Interviewer: The target is a DNA-binding protein from Actinoplanes, and the binder is an antibody Fv, a paired heavy and light variable domain. What chemical problem does this site pose?

Designer: It asks for two things at once. One side is a helix rich in arginine, whose positive charges call for acidic partners. Beside it lies a greasy patch of phenylalanine, leucine, methionine and isoleucine, which calls for nonpolar cover. A binder has to serve both without putting charge against grease or positive against positive. Every structure and every ranking we discuss is computed, a model's prediction and not a laboratory result.

Interviewer: Here are the sequences. H: marks the heavy chain and L: the light chain, and residues are numbered sequentially along each chain, not by an antibody scheme.

Target: MGSRFVGAREIERWFGVSRQRVQQLIARPDWPAPCAVLAMGKIWLHEDIAAWAAEHRPELTPDDDPDDSGRPGA

Starting design: VH: QVHLVQSGAEVKEPGSSVTVSCKASGGSLSDFAISWVRQAPGQGLEWMGGIFDTNSVTTSAQRFQGRVTFTADESTTTVYMDLSSLRSDDTAVYYCARVGLDIDDGGNIYGDIGFDSWGQGTLVTVSS VL: EIVMTQSPATLSLSSGERATLSCRASRSIYDDLAWYQQKPGQAPRLLIYDASTLETGFSARFAGSGSGTEFTLTISSLQSEDSAIYYCQQNVQLFRYTFGQGTKVEIK

Structure prediction before any mutation:
């Protein structure tokens, strides 16, 4: 039961928005905290972004990566 | 630029465990992510999982869940792969490899560029 | 799990011929495909990333193309040092990877 991780590229594709728009979303005070801030970059849990999107962007299509079995509680 | 040096070959009995180490030089562990890939004799490459932040972000391929563990020792810039409950079909060369990441000025990860540095491989033989 | 399928299994050609290797993904992976070259007794080497970007240290005889589900590696004039097994690998999901089964390229 491994966690699924997303970076900015995955969010960009999932939300269907530009790279610039993703940077604006990440900068919001209500954006989920990264689960890790590697020396090399920021990583989020997919479940945290999904919860944020359900609350703040309910019009978004659920993430369409159907072969991922790593979500907690799946 | 980053050089990965792995521990030596191992001969193991079925049911035992093995630890393969991968020491990074030319950088620090906090500056890279490490995947593990194995290759049975005459077979293709098989991704096993990896460690992507010192002791906090790890992933394993589903077929190895419950048997494989990845850890790191930042003080020695070394990562470890522990594989338990060995069986004869675990006989393989085990590679560690650095995951190259495409990161912008704001620390946003915009993909990876593949495994751009590989260790020399460690043969693990599980006797039947 | 994203399945990567390579063809042919073995490609036997004469020196100087054009080699064409195929890789197919079970779902769209955009252009998140890498190619690796592995010679006998050696670790794999990253050859191409982002489907078409050639890694430093390889001849321009190597070219990658494709997007979505269908990808191609081409060697424009096969040299003896190009004899190896070539693997494709998807990296569309962060920290989750699968390899194709490989294509062996050999010189007759």
């Amino acid at each position: 039961m491994g966690s699924r991780f997303v970076g900015a590229r995955e969010i960009e594709r999932w939300f269907g928005v530009s790279r610039q728009r993703v940077q604006q979303l990440i900068a919001r005070p209500d954006w989920p905290a990264p689960c890790a801030v590697l020396a090399m970059g920021k990583i989020w849990l997919h479940e945290d972004i999904a919860a944020w999107a359900a609350e703040h962007r309910p019009e978004l299509t659920p993430d369409d990566d159907p072969d991922d079995s790593g979500r907690p509680g799946a | 630029q980053v050089h990965l040096v792995q521990s030596g070959a191992e001969v193991k009995e079925p049911g035992s465990s093995v630890t393969v180490s991968c020491k990074a030089s030319g950088g620090s562990l906090s500056d890279f992510a490490i995947s593990w890939v194995r290759q049975a004799p005459g077979q293709g490459l098989e991704w096993m999982g990896g460690i992507f932040d010192t002791n906090s972000v790890t992933t394993s391929a589903q077929r190895f869940q419950g048997r494989v563990t990845f850890t790191a020792d930042e003080s020695t810039t070394t990562v470890y792969m522990d594989l338990s409950s060995l069986r004869s079909d675990d006989t393989a060369v085990y590679y560690c490899a650095r995951v190259g990441l495409d990161i912008d000025d704001g620390g946003n990860i915009y993909g990876d560029i593949g495994f751009d540095s590989w260790g020399q491989g460690t043969l693990v033989t599980v006797s039947s | 799990e994203i399945v990567m399928t390579q063809s042919p299994a073995t490609l036997s050609l004469s020196s100087g011929e054009r080699a064409t290797l195929s890789c197919r993904a079970s779902r769209s992976i955009y252009d998140d495909l890498a190619w690796y070259q592995q010679k006998p007794g050696q670790a794999p080497r990253l050859l191409i990333y982002d489907a078409s970007t050639l890694e430093t240290g390889f001849s321009a005889r190597f070219a990658g193309s494709g997007s979505g589900t269908e990808f191609t590696l081409t060697i424009s004039s096969l040299q003896s040092e190009d004899s190896a097994i070539y693997y494709c690998q998807q990296n569309v999901q962060l920290f989750r990877y699968t390899f194709g089964q490989g294509t062996k390229v050999e010189i007759k």

Interviewer: The first design makes two changes in CDR-H3, the long third heavy-chain loop: H:N108H and H:Y110F. How does it fare?

Designer: It ranks level with the start, so the start remains the best design so far. H:Asn108 rests on the target's Ala8, while the histidine moves over to Ile26. H:Tyr110 lies against Ala8, Arg9 and Arg19. Phenylalanine keeps Ala8 and Arg19, loses Arg9, and reaches Glu12, Val22 and Gln23. Phenylalanine is still a flat aromatic ring, which probably helps it cover much the same ground.

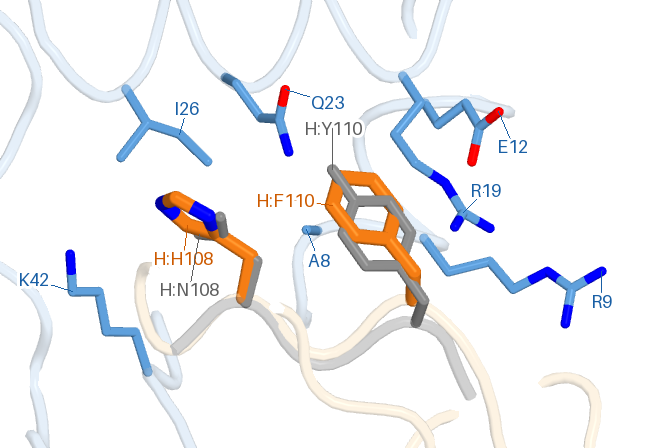
Changes H:Y110F and H:N108H, old side chains gray and new ones orange, near the target's Ala8, Arg9, Glu12, Arg19, Gln23, Ile26 and Lys42 in blue. Each close-up shows one of several predicted models, with close polar atoms joined by dashes; the text counts only contacts that most of the models share.

Interviewer: Next, H:S30D in CDR-H1 together with H:G107R in CDR-H3. Does adding charge matter?

Designer: Predicted affinity is essentially unchanged, and neither change is kept. H:Ser30 only grazes the target's Ala39 and Met40; the aspartate settles against Ala39. H:Gly107 bonds backbone to backbone with Lys42, and H:Arg107 does the same. That bond doesn't depend on the side chain, which may be why the swap is tolerated.

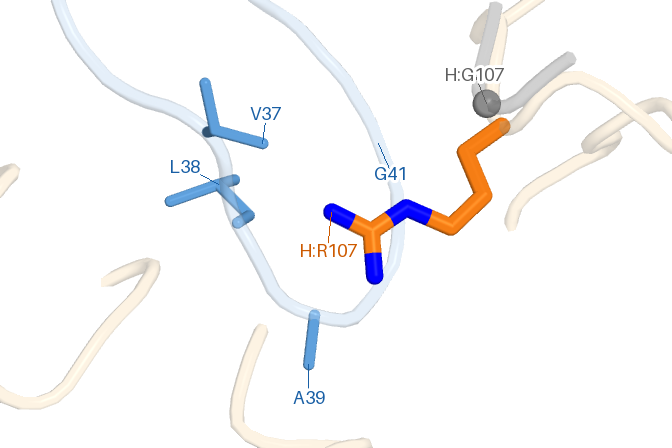
Change H:G107R, with the target's Val37, Leu38, Ala39 and Gly41.

Interviewer: What about H:D31T, also in CDR-H1?

Designer: No real difference in rank, and the start stays in front. H:Asp31 has only glancing contact with the target's Ala39 and Met40, and H:Thr31 has only a glancing contact with Met40. Elsewhere H:Thr59 comes to rest on Phe5. A residue with so little contact probably has little to lose.

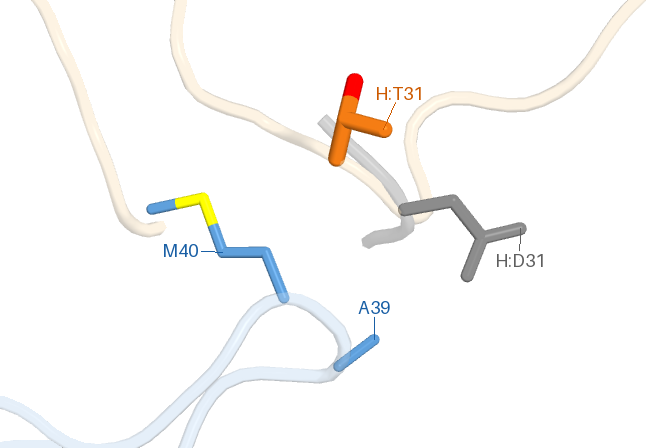
Change H:D31T, with the target's Ala39 and Met40.

Interviewer: Now one change in each chain: H:Y110L in CDR-H3 and L:D32P in CDR-L1.

Designer: This pair ranks worse and is dropped. Before it, H:Tyr110 covers the target's Ala8, Arg9 and Arg19, and L:Asp32 forms salt bridges with Arg9 and Arg13. Afterwards the model can't place either new side chain with confidence. Leucine has no aromatic ring and proline no charge, so either loss could hurt, but this design can't say which one does.

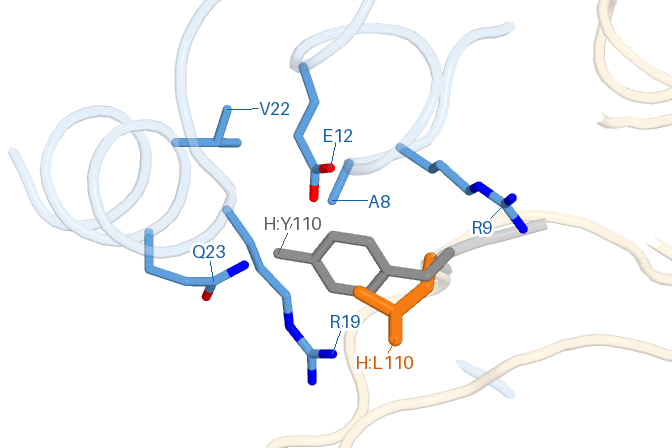
Change H:Y110L, with the target's Ala8, Arg9, Glu12, Arg19, Val22 and Gln23.

Interviewer: And H:G106T, in the middle of CDR-H3?

Designer: It ranks about even with the start, which stays the best design so far. H:Gly106 uses its backbone to hydrogen-bond the target's Lys42, and H:Thr106 keeps that bond. As the backbone does the work, the added side chain seems to matter little.

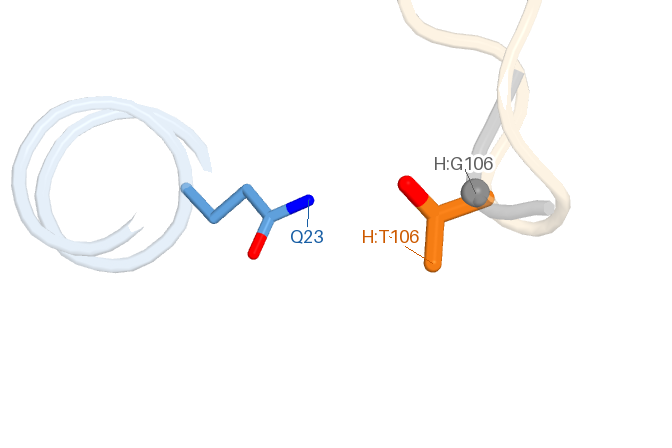
Change H:G106T, with the target's Gln23.

Interviewer: H:F52L trims a large aromatic side chain in CDR-H2. What follows?

Designer: The rank hardly moves, and the change isn't carried forward. H:Phe52 just brushes the target's Leu38 and Met40, whereas H:Leu52 sits against Phe5 and Ile43. That is a nonpolar gain on paper. Yet H:Tyr110 loses Arg9, and L:Arg96 ends up close to Arg4, positive beside positive, while also pairing with Asp65. These shifts may cancel out.

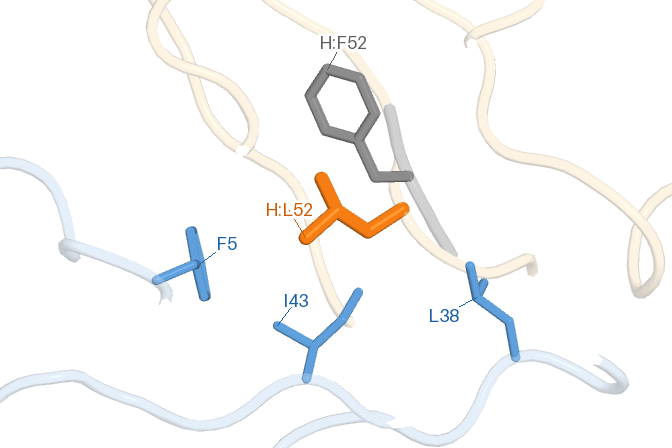
Change H:F52L, with the target's Phe5, Leu38 and Ile43.

Interviewer: There is another phenylalanine in CDR-H1. What does H:F32I do?

Designer: Predicted affinity neither rises nor falls to any degree that counts, so the start is retained. Both H:Phe32 and H:Ile32 make only slight contact with the target's Met40. Around them, H:Thr59 gains Phe5 and H:Ile103 gives up Gly41. One nonpolar side chain replaces another at the margin, which fits the flat result.

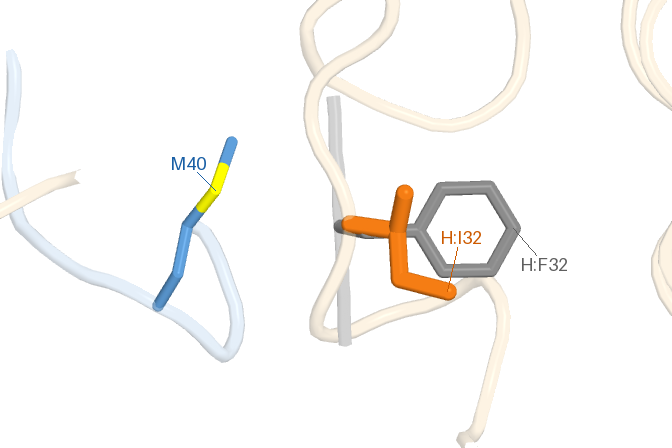
Change H:F32I, with the target's Met40.

Interviewer: Then H:A33V in CDR-H1 with H:G106I in CDR-H3.

Designer: Again a tie, and again the start holds its place. H:Ala33 rests on the target's Met40, but H:Val33 has only a faint contact with Leu38. H:Gly106 loses its backbone bond to Lys42 as isoleucine, and its new side chain lies on Gln23 instead. H:Tyr110 also picks up a hydrogen bond to Gln23. Losses and gains may balance, though the two changes can't be judged separately.

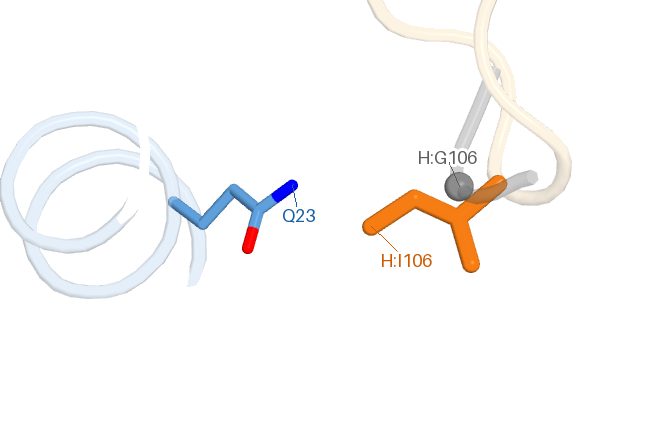
Change H:G106I, with the target's Gln23.

Interviewer: H:G100R puts a long, positive side chain near the start of CDR-H3. The target is rich in arginine, so what happens?

Designer: This one ranks better and becomes the best design so far. Its contacts don't explain why: neither H:Gly100 nor H:Arg100 holds steady contact with the target. Elsewhere H:Thr59 reaches Phe5, H:Tyr110 reaches Glu12, and L:Glu1 bonds backbone to backbone with Pro66. The Phe5 contact also appears in designs that only tie, so it is weak evidence.

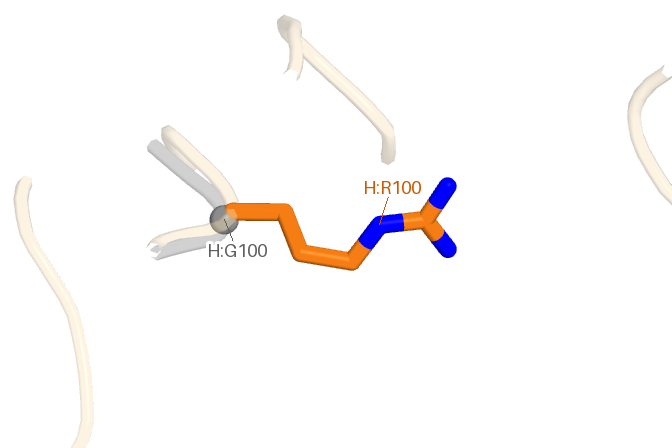
Change H:G100R, with no target residue close enough to be drawn.

Interviewer: With H:Arg100 in place, what does H:Y110K do?

Designer: It ranks on a par with the best design so far, and tyrosine stays. H:Tyr110 now lies on the target's Ala8, Arg9, Glu12 and Arg19, with hydrogen bonds to Glu12 and Arg19. H:Lys110 keeps a backbone bond to Arg9 but puts its positive charge near Arg9 and Arg19. That should cost something. A new salt bridge from H:Asp102 to Arg9 may offset it.

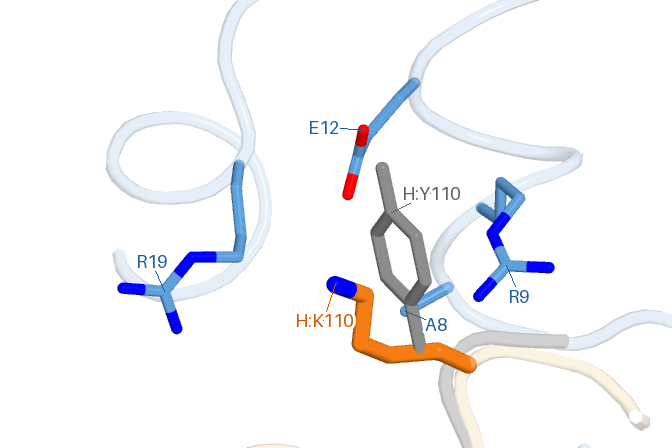
Change H:Y110K, with the target's Ala8, Arg9, Glu12 and Arg19.

Interviewer: H:D112L removes an acidic residue late in CDR-H3. Is that charge needed?

Designer: Apparently not, since the rank is about the same, though the change isn't kept. H:Asp112 touches the target's Arg9 through its backbone, not its acid group. H:Leu112 loses that bond and barely reaches Arg9, while L:Asn91 gains a side-chain hydrogen bond to the same arginine. That replacement may be what keeps the design level.

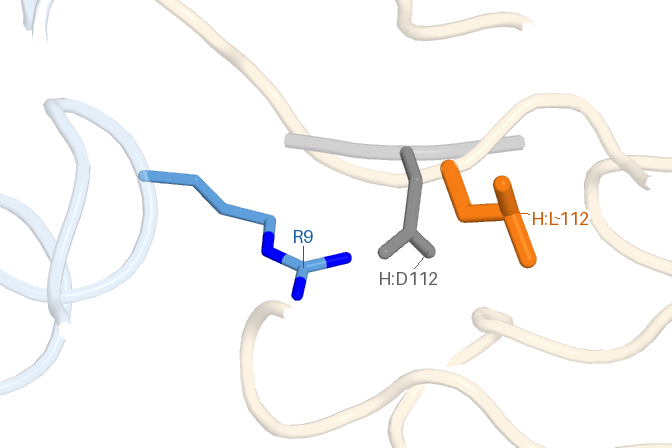
Change H:D112L, with the target's Arg9.

Interviewer: H:L101G strips a nonpolar side chain from CDR-H3, right where it meets the greasy patch. What is the result?

Designer: Predicted affinity increases, and H:Gly101 joins H:Arg100 in the new best design so far. H:Leu101 rests on the target's Met40, and glycine all but gives that up. H:Ile109 now covers Met40, and H:Asp104 lies against Gln23. Some light-chain contacts with Pro66 disappear. One inference is that Met40 still has nonpolar cover, so the leucine isn't essential, but that doesn't fully explain a gain.

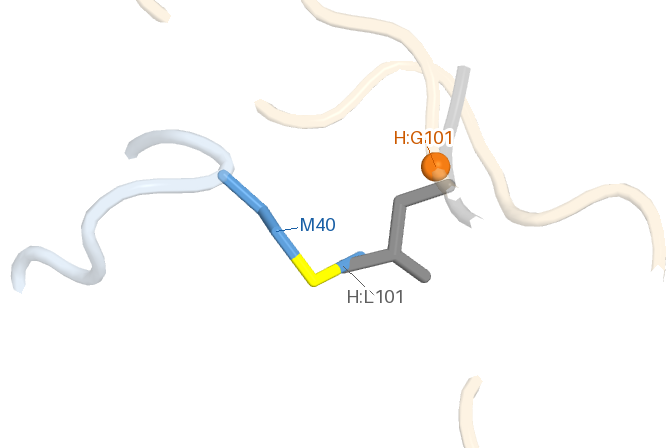
Change H:L101G, with the target's Met40.

Interviewer: L:D32G takes the acid out of CDR-L1. How does it rank?

Designer: Far worse, and the aspartate stays. L:Asp32 holds salt bridges with the target's Arg9 and Arg13. Glycine has no charge and only skims Arg13. The backbone bond from L:Asn91 to Arg9 goes too. H:Asp102 gains a salt bridge with Arg19, but that doesn't rescue the design. Leaving two arginines without their acidic partner is the likely cause.

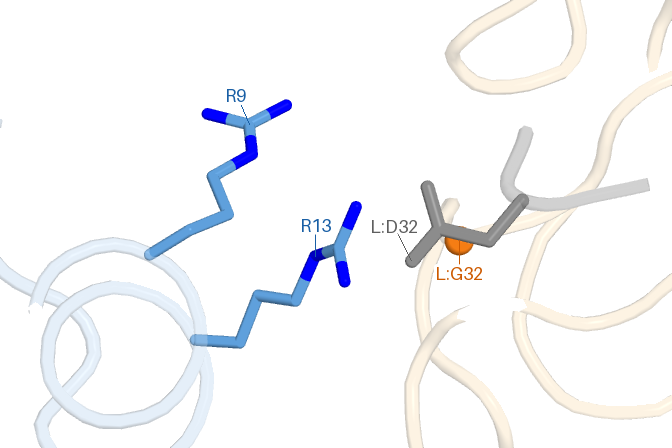
Change L:D32G, with the target's Arg9 and Arg13.

Interviewer: Back at H:110, what about a larger aromatic, H:Y110W?

Designer: It ranks lower, so tyrosine is retained. H:Trp110 still covers the target's Ala8, Arg9, Glu12 and Arg19, and adds Val22 and Gln23. The hydrogen bond to Glu12 is gone, however, and nearby H:Ile103 loses Gly41 while H:Asn108 loses Ile26. More contact at one position isn't a better interface here; tryptophan's bulk may disturb its neighbours.

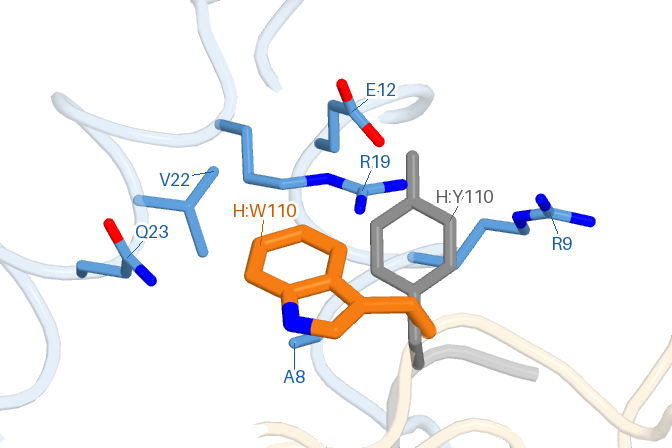
Change H:Y110W, with the target's Ala8, Arg9, Glu12, Arg19, Val22 and Gln23.

Interviewer: Next come two changes together: H:D102N in CDR-H3 and L:F95L in CDR-L3.

Designer: The pair ranks better, and both are carried forward in a new best design so far. H:Asp102 and H:Asn102 each make only marginal contact with the target's Met40. L:Phe95 rests on Leu38 and Met40, while L:Leu95 turns to Phe5. H:Val57 then covers Leu38 and H:Val99 covers Met40, so the patch stays sheltered. That may help, but the credit can't be divided between the two.

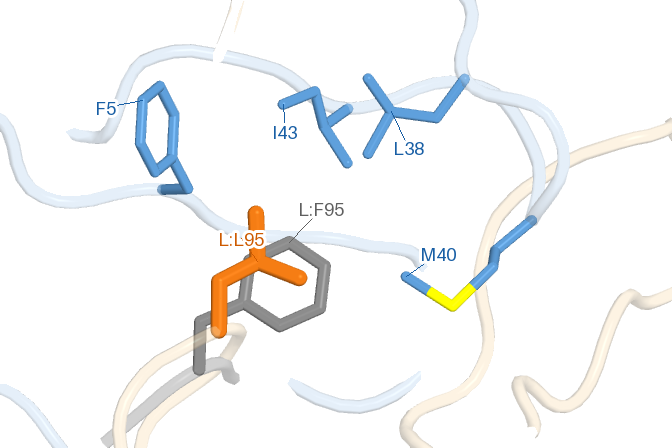
Change L:F95L, with the target's Phe5, Leu38, Met40 and Ile43.

Interviewer: On that background, H:Y110K returns, now with L:L94S in CDR-L3.

Designer: This design drops far down the ranking and is rejected. H:Tyr110 covers the target's Ala8, Arg9, Glu12 and Arg19, and L:Leu94 covers Phe5, Val6 and Glu10. Neither replacement gets a confident position. Lysine adds positive charge near arginines and serine gives up nonpolar cover, so both may contribute. H:Asp102, which paired with Arg9 when lysine was tried before, is now asparagine.

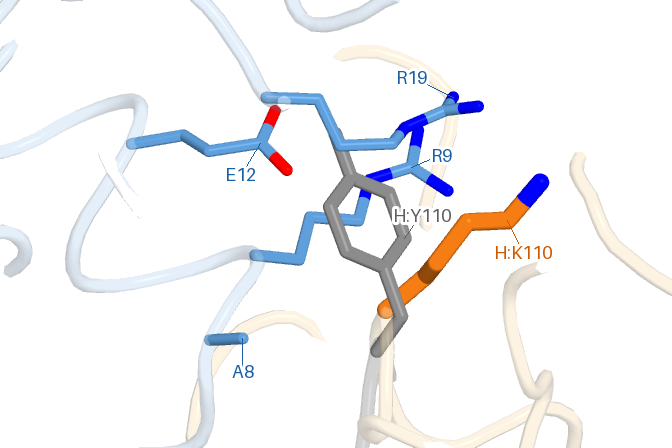
Change H:Y110K on the newer background, with the target's Ala8, Arg9, Glu12 and Arg19.

Interviewer: And H:Y110H, alone?

Designer: A tie, with tyrosine still in the best design so far. H:His110 keeps every listed contact of H:Tyr110: it lies on the target's Ala8, Arg9, Glu12 and Arg19 and hydrogen-bonds Glu12 and Arg19. Histidine is also a polar aromatic ring, which plausibly lets it stand in.

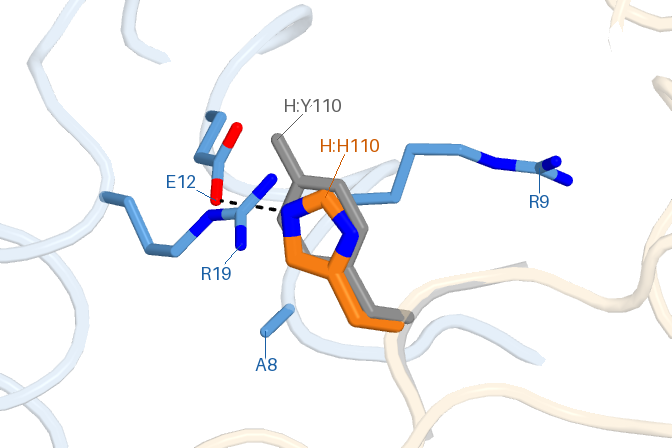
Change H:Y110H, with the target's Ala8, Arg9, Glu12 and Arg19.

Interviewer: What if the ring goes altogether, with H:Y110T?

Designer: Predicted affinity decreases sharply, and the change is discarded. H:Thr110 is left with faint contact to the target's Arg9 and Arg19, losing Ala8, Glu12 and both hydrogen bonds. Threonine is polar but small, so it probably can't fill the space the ring covers.

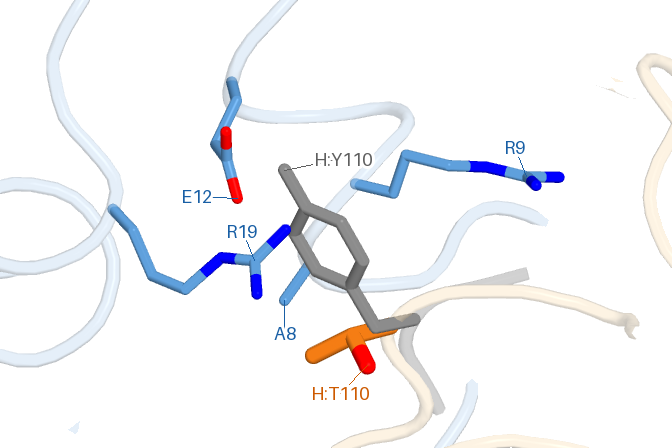
Change H:Y110T, with the target's Ala8, Arg9, Glu12 and Arg19.

Interviewer: So which design finishes on top?

Designer: The one carrying H:G100R, H:L101G, H:D102N and L:F95L. It ranks far better than the start, and its modelled interface is confident.

Final design: VH: QVHLVQSGAEVKEPGSSVTVSCKASGGSLSDFAISWVRQAPGQGLEWMGGIFDTNSVTTSAQRFQGRVTFTADESTTTVYMDLSSLRSDDTAVYYCARVRGNIDDGGNIYGDIGFDSWGQGTLVTVSS VL: EIVMTQSPATLSLSSGERATLSCRASRSIYDDLAWYQQKPGQAPRLLIYDASTLETGFSARFAGSGSGTEFTLTISSLQSEDSAIYYCQQNVQLLRYTFGQGTKVEIK

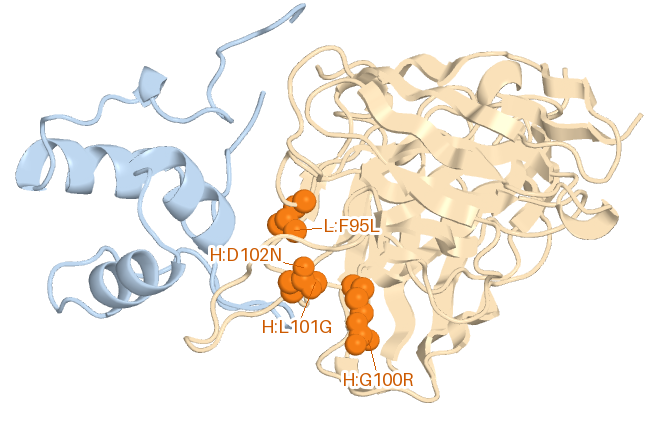
The whole final complex, target pale blue and binder pale orange, with the side chains that differ from the start as orange spheres.

Interviewer: What, then, does this target want from a binder?

Designer: The predictions favor an acid at L:32, facing the target's Arg9 and Arg13; losing it alone is very costly. At H:110 they favor a mid-sized aromatic. Tyrosine and histidine serve equally, and phenylalanine holds level alongside H:N108H. Tryptophan ranks worse and threonine far worse. Lysine is a risk: it ties once, then fails badly beside L:L94S.

The patch of Phe5, Leu38, Met40 and Ile43 wants nonpolar cover, which H:Val57, H:Val99, H:Ile103, H:Ile109, L:Leu94 and L:Leu95 supply in the final model. Serine at L:94 looks unwise, though it was never tried alone. Cover can also be shared, as the gain from H:L101G shows.

Around H:106 and H:107 the backbone meets Lys42, and the side chains tried there leave the rank level. So do the changes at H:31, H:32 and H:52, on the rim. Arginine at H:100 and glycine at H:101 are favored for reasons the contacts don't fully show, while H:Asn102 and L:Leu95 are supported only as a pair. Above all, avoid leaving the arginines without their acid, or emptying the space beneath H:110.